Mutating a minibinder against a toxin from Ekhidna

The target is a toxin from Ekhidna, or possibly one domain of it.

Target sequence: MGLNEGYILSEPAENDLDDIFFYSLQYGDKPAVDYQEKLISTFKRLGKYPNSGITRDDIRKGLRQTISEKHAIFYRIRDGYVFILRILHHSRDVERYF

Starting binder: MNKERKEILIRLGEEYLEQAEKEPPNKELNGAMIVIVMMIARFLKRQREVKSLSDEFEEVRKFLKYLVEALKKYQ

Here is the predicted structure of the unmutated complex.
Amino acid sequence: MGLNEGYILSEPAENDLDDIFFYSLQYGDKPAVDYQEKLISTFKRLGKYPNSGITRDDIRKGLRQTISEKHAIFYRIRDGYVFILRILHHSRDVERYF
Amino acid sequence: MNKERKEILIRLGEEYLEQAEKEPPNKELNGAMIVIVMMIARFLKRQREVKSLSDEFEEVRKFLKYLVEALKKYQ
């Protein structure tokens, strides 16, 4: 699966996504897989509607955010795609990551 | 922890492959398999970054051989 879906995960975001999966396994295999699919679906929706998230210029110029259940997805809009920077539990102090 | 994640991905991969042999094609199963494939691919990418050149070469060669054989079956 390539860039055709309008988004790219940064390497830190890929690590965040994997960490979420392995943490979620404590609730069962199916819930962990289902949540991964939900996160991926959110990435696809951001690729299609890049401006659908809120601006977070208060943290860093050009930063945007949307929420998928328990996590905030931080991204920037690039020419032709959404670049996903981090996927952080919404209780986290996000300024430490930027 | 790297060994633990590897073992989990192997278990899940084998379970979904077994399910795929017993069920007709369906979107739920395909979606789950894609998730696991993507995680395995990322795991293997990270392993290549830390492995010796000769170990990495052998794994890539085997994977390439597998993909070529799969491609030959597409008609």

However plausible they look, all the structures and binding effects here are computed, not measured.

What does A32I do? The binder's A32, in helix 2, makes a backbone hydrogen bond to the target's E37.

Result: The design underperforms in silico. I32 lies against the target's V33 and nonpolar contacts appear nearby, but the hydrogen bond is gone and the binder's I8 leaves the target's L25. The larger side chain may change how the helix sits.

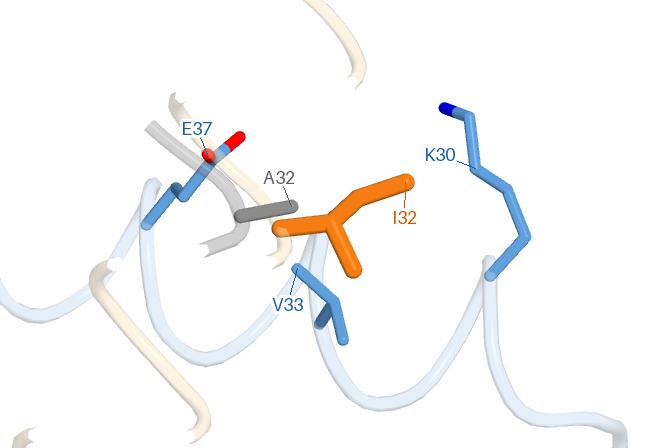
A32I beside the target's K30, V33 and E37, with the old side chain gray, the new one orange and target residues blue. Here and below, any dashes link polar atoms that lie close in one sampled model; the description keeps to bonds found in a majority of the models.

How does I8T fare? I8, in the binder's helix 1, rests against the target's F22 and L25.

Result: Computed binding is about the same, and the starting binder remains the working design. T8 keeps F22 but loses L25, and the binder's A32 loses its hydrogen bond. Threonine branches at the beta carbon as isoleucine does, which may preserve the fit.

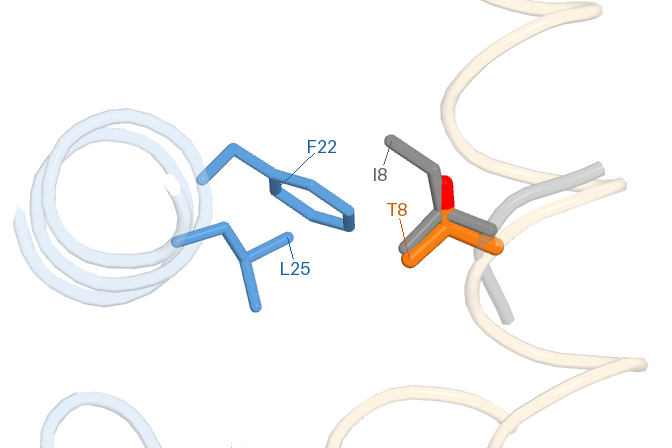
I8T with the target's F22 and L25.

What happens with L12Q? The binder's L12, in helix 1, contacts the target's F21 and D29.

Result: The modelled interface deteriorates sharply. The binder shifts and Q12 meets the target's F22 instead. The binder's Y16 gains a hydrogen bond to the target's D29, but its R11 loses a salt bridge there. A polar amide probably substitutes poorly for leucine beside an aromatic ring.

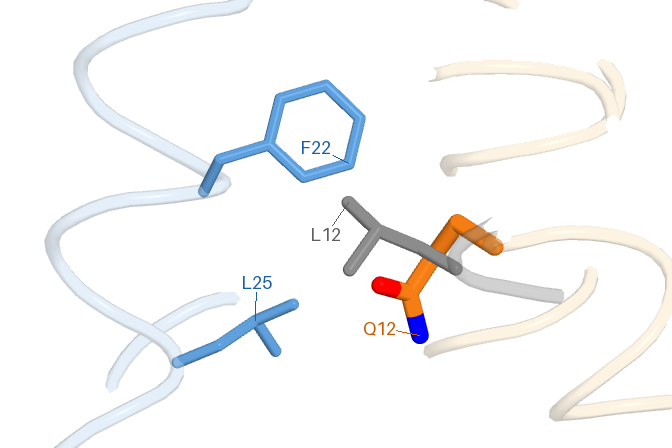
L12Q with the target's F22 and L25, the old binder laid onto the new pose.

Does A70K change anything? A70 sits in the binder's helix 4 and has no lasting contact with the target.

Result: Computed binding holds roughly level, so the mutation is not kept. A few contacts change elsewhere, but K70 also stays clear of the target, which likely explains the tolerance.

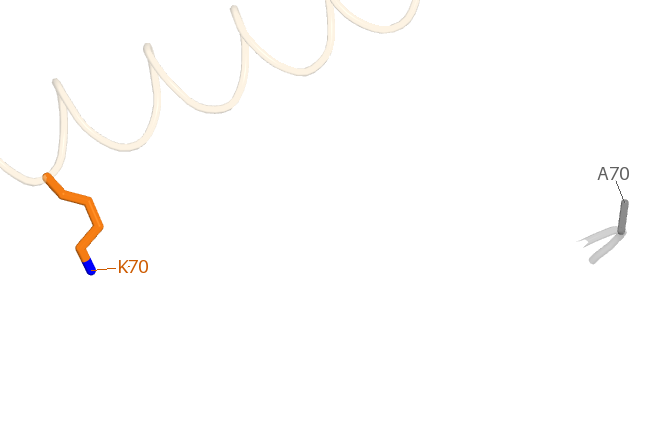
A70K, the old binder laid onto the new pose, with no target residue close enough to draw.

What about I8L? This swaps the binder's isoleucine against the target's F22 and L25 for its isomer.

Result: Computed binding goes down steeply, and the binder can no longer be placed reliably. Since threonine is tolerated and leucine is not, the position seems to care more about beta branching than about hydrophobicity.

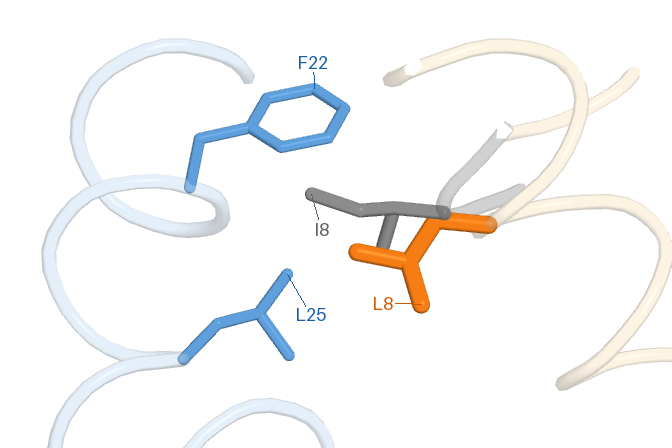
I8L with the target's F22 and L25.

How does the binder respond to L9G? Its L9, in helix 1, also leans on the target's F22.

Result: This design badly underperforms in silico, with no trustworthy binding pose. Glycine removes the nonpolar side chain and tends to loosen helices, and either could be responsible.

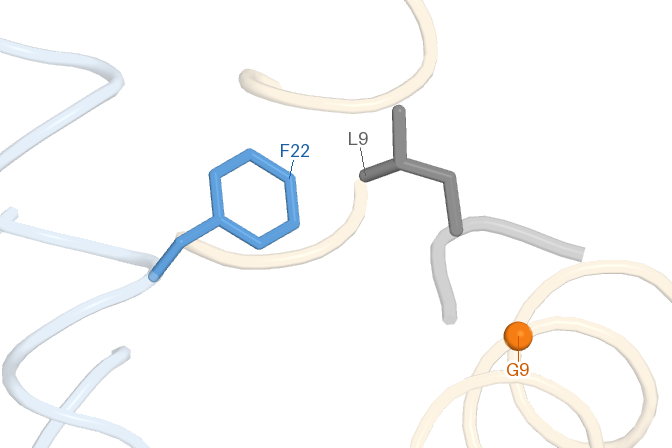
L9G with the target's F22, the variant laid onto the earlier design's pose.

What comes of R5L? The binder's R5, in helix 1, forms a salt bridge with the target's D19 and lies along its F22.

Result: The modelled interface deteriorates severely, leaving the pose uncertain. Leucine could offer the ring a nonpolar surface but cannot pair with aspartate, so the positive charge probably matters.

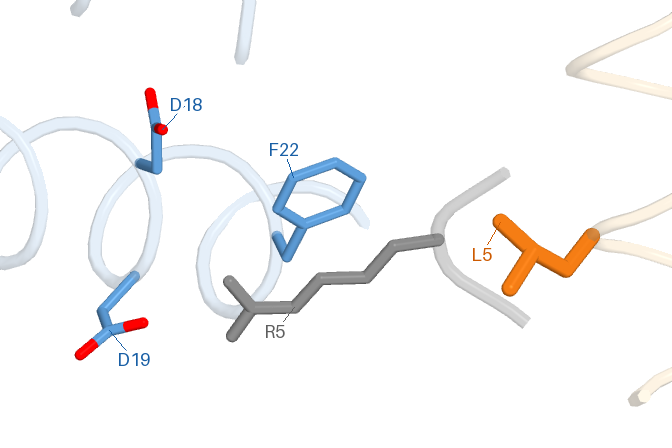
R5L with the target's D18, D19 and F22, the variant laid onto the earlier design's pose.

What is the effect of M39I? M39, in the binder's helix 2, touches the target's F21.

Result: The modelled interface improves, and this becomes the working design. I39 reaches both F21 and F22, while the binder's V35 and I36 pick up the target's V33 and F21, respectively. Isoleucine is stiffer than methionine and may fit the aromatic pair more snugly.

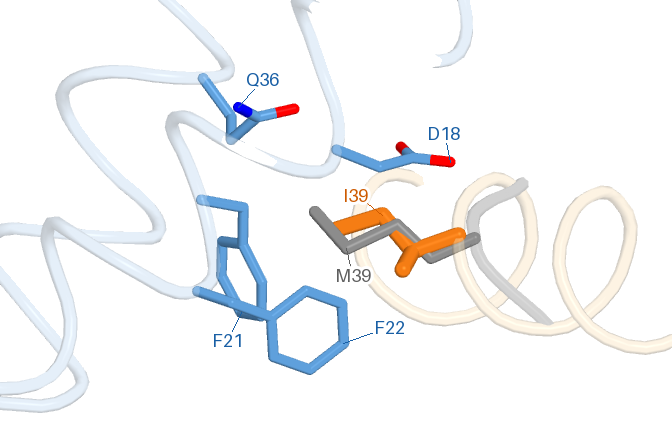
M39I with the target's D18, F21, F22 and Q36.

Where does R42W lead? The binder's R42, in helix 2, lies against the target's E14 and D18 and makes a salt bridge with D18.

Result: Computed binding goes down a long way, and no dependable pose emerges. A bulky, uncharged ring presumably suits this acidic patch much less than arginine does.

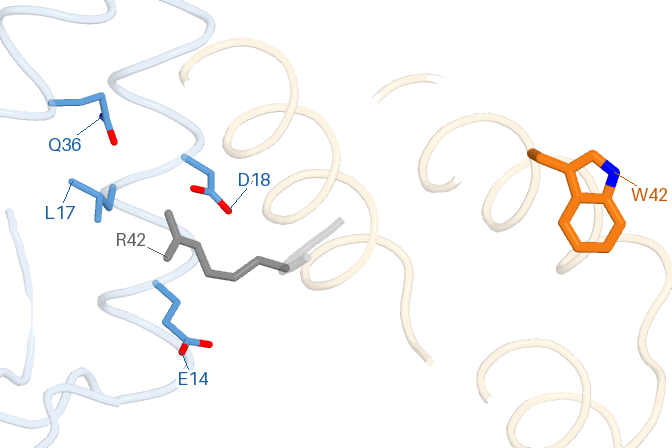
R42W with the target's E14, L17, D18 and Q36, the variant laid onto the earlier design's pose.

Does K3E make a difference? K3, near the start of the binder's helix 1, makes no consistent target contact.

Result: The design outperforms the working design in silico and replaces it. E3 stays off the target too, and a new contact between the binder's M38 and the target's M1 hardly explains the gain. Glutamate often stabilizes a helix's first turn, which might contribute.

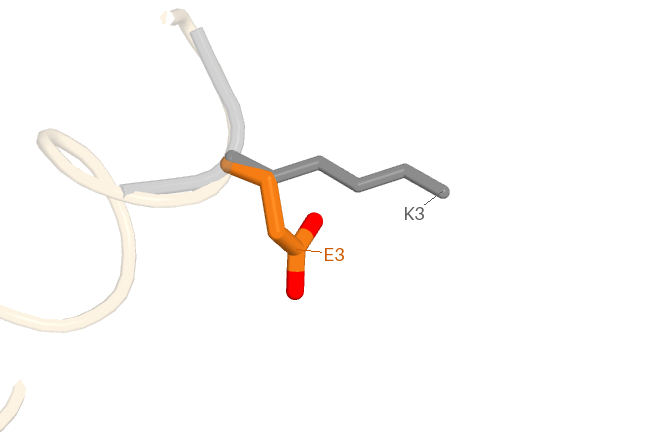
K3E, with no target residue near enough to show.

How does L9E turn out? It puts an acid in place of the binder's leucine against the target's F22.

Result: The modelled interface deteriorates greatly, and the binder's position becomes unclear. Glutamate suits helices far better than glycine, so the likeliest common cause is the loss of leucine's nonpolar contact.

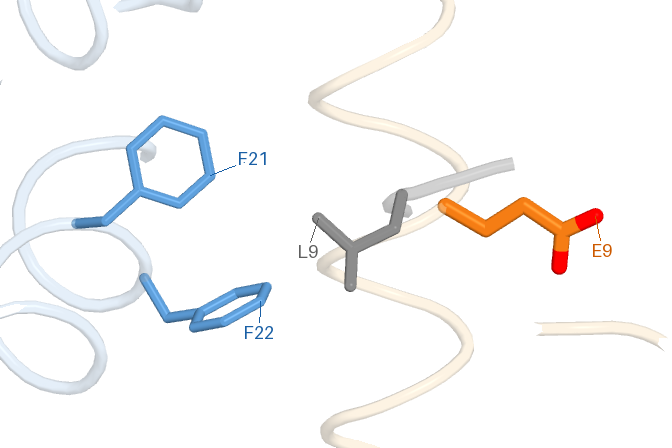
L9E with the target's F21 and F22, the variant laid onto the earlier design's pose.

What follows from I36F? In the working design, the binder's I36 in helix 2 touches the target's F21.

Result: In silico, it underperforms by a wide margin. F36 has no stable hold on the target, and the binder's I39 loses the target's F22. New contacts from the binder's I39 and R42 to the target's Q36 do not compensate. The ring may be too large to fit where isoleucine does.

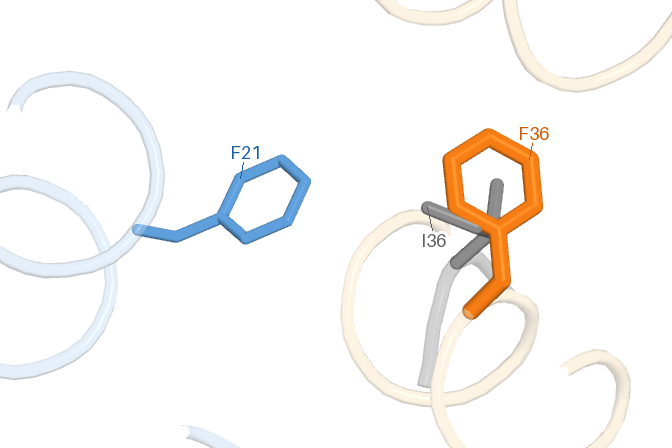
I36F with the target's F21.

What does G31K bring? The binder's G31, in helix 2, only grazes the target's E37.

Result: Computed binding goes down heavily. K31 lies against E37 without forming a salt bridge, and the binder's A32 loses its backbone hydrogen bond to that glutamate. As with A32I, added bulk seems to obstruct a close backbone approach, though that bond also vanishes in designs that score level, so its loss cannot be the whole story.

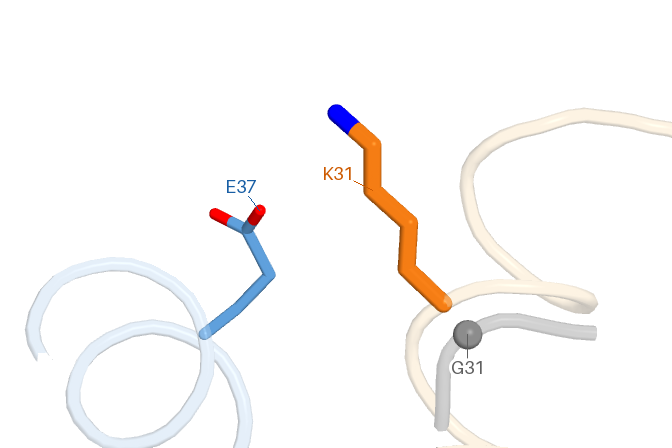
G31K with the target's E37.

And I39V? This trims a carbon from the binder's isoleucine against the target's F21 and F22.

Result: The design strongly underperforms in silico. V39 still touches both rings, and the target's L25 trades the binder's I8 for its L12, so the contacts say little about why. Perhaps valine underfills a space that methionine occupies adequately and isoleucine fits better.

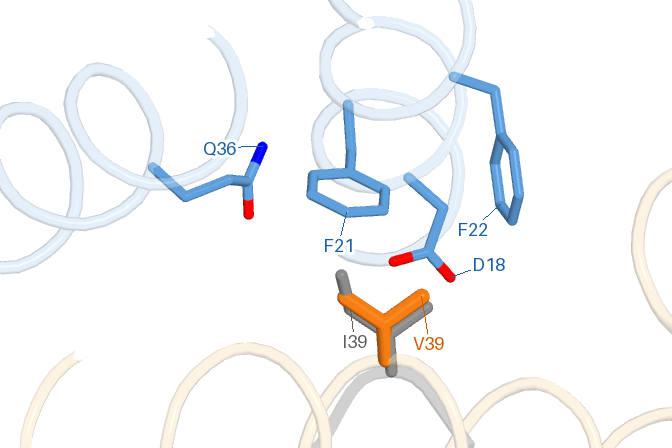
I39V with the target's D18, F21, F22 and Q36.

What happens with R42H? Histidine replaces the binder's arginine that lies against the target's E14 and pairs with its D18.

Result: The modelled interface deteriorates drastically, with no credible pose. Histidine is shorter and mostly neutral. Taken with tryptophan, this suggests the site needs arginine's reach and charge.

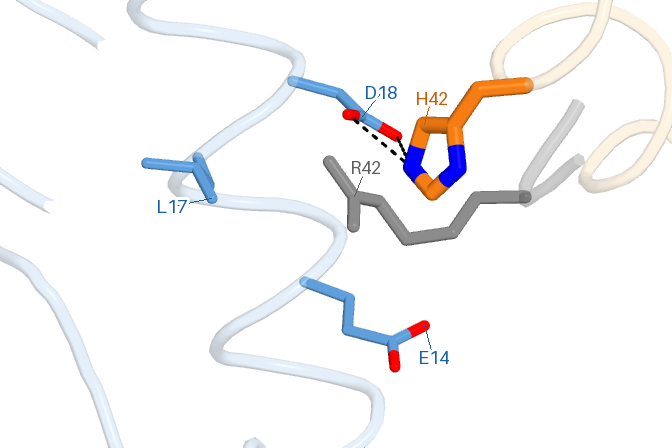
R42H with the target's E14, L17 and D18.

How does R5E do? It reverses the charge of the binder's arginine beside the target's D19 and F22.

Result: Down goes computed binding, by a large amount, and the binder's placement is again unreliable. Glutamate may repel D19, but neutral leucine also does badly, so losing the salt bridge is the simpler explanation.

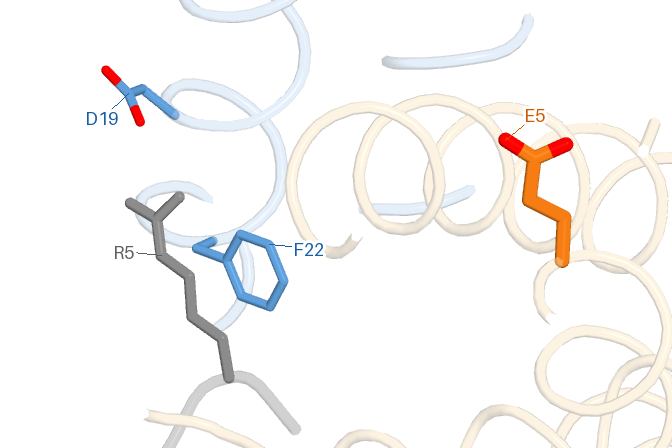
R5E with the target's D19 and F22, the variant laid onto the earlier design's pose.

What does E56D do? E56 lies in a binder loop, without regular contact with the target.

Result: Computed binding goes up, and the mutation is kept. D56 itself remains away from the target. The binder's Y16 now touches the target's V33, and its Q47 hydrogen-bonds to the target's E14 as its K45 loses a salt bridge there. The binder's E49 also no longer sits near the target's like-charged E11. Any effect of the shorter side chain appears indirect.

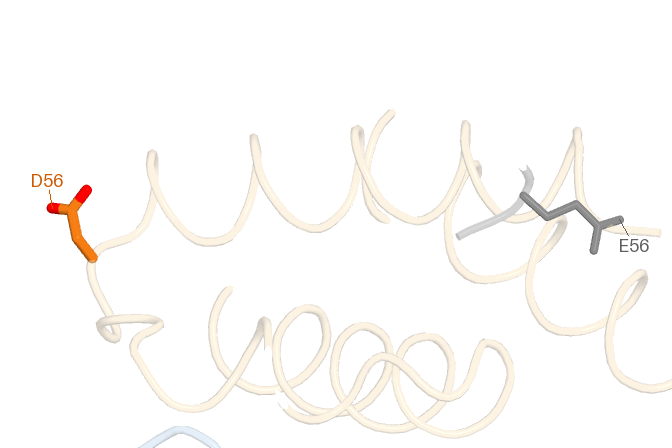
E56D, the old binder laid onto the new pose, with no target residue within drawing range.

The best design overall carries K3E, M39I and E56D. It far outperforms the starting binder in silico, and its interface is predicted with confidence.

Final binder: MNEERKEILIRLGEEYLEQAEKEPPNKELNGAMIVIVMIIARFLKRQREVKSLSDDFEEVRKFLKYLVEALKKYQ

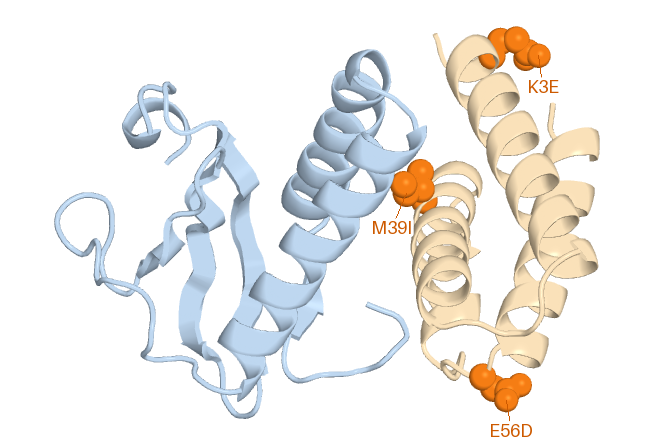
The final complex, target pale blue and binder pale orange, with side chains that differ from the start as orange spheres.

So what does this target want? The predictions favor a closely fitted nonpolar surface over its F21 and F22, supplied by the binder's helices 1 and 2. That means leucine at binder positions 9 and 12, a beta-branched residue at 8, isoleucine over phenylalanine at 36, and isoleucine over methionine or valine at 39.

Around that core, they favor arginine at binder positions 5 and 42, pairing with the target's D19 and D18. The binder's R11 also pairs with the target's D29, though it is not tested by mutation. Near the target's E37, small residues do best at binder positions 31 and 32. Away from the interface, E3 and D56 on the binder help in the models for reasons that remain unclear.

The changes to avoid, on these predictions, are replacing either tested arginine, putting glycine or polar residues in place of the core leucines, and crowding the start of helix 2. Even a conservative swap can be costly where the binder meets the target's aromatic pair.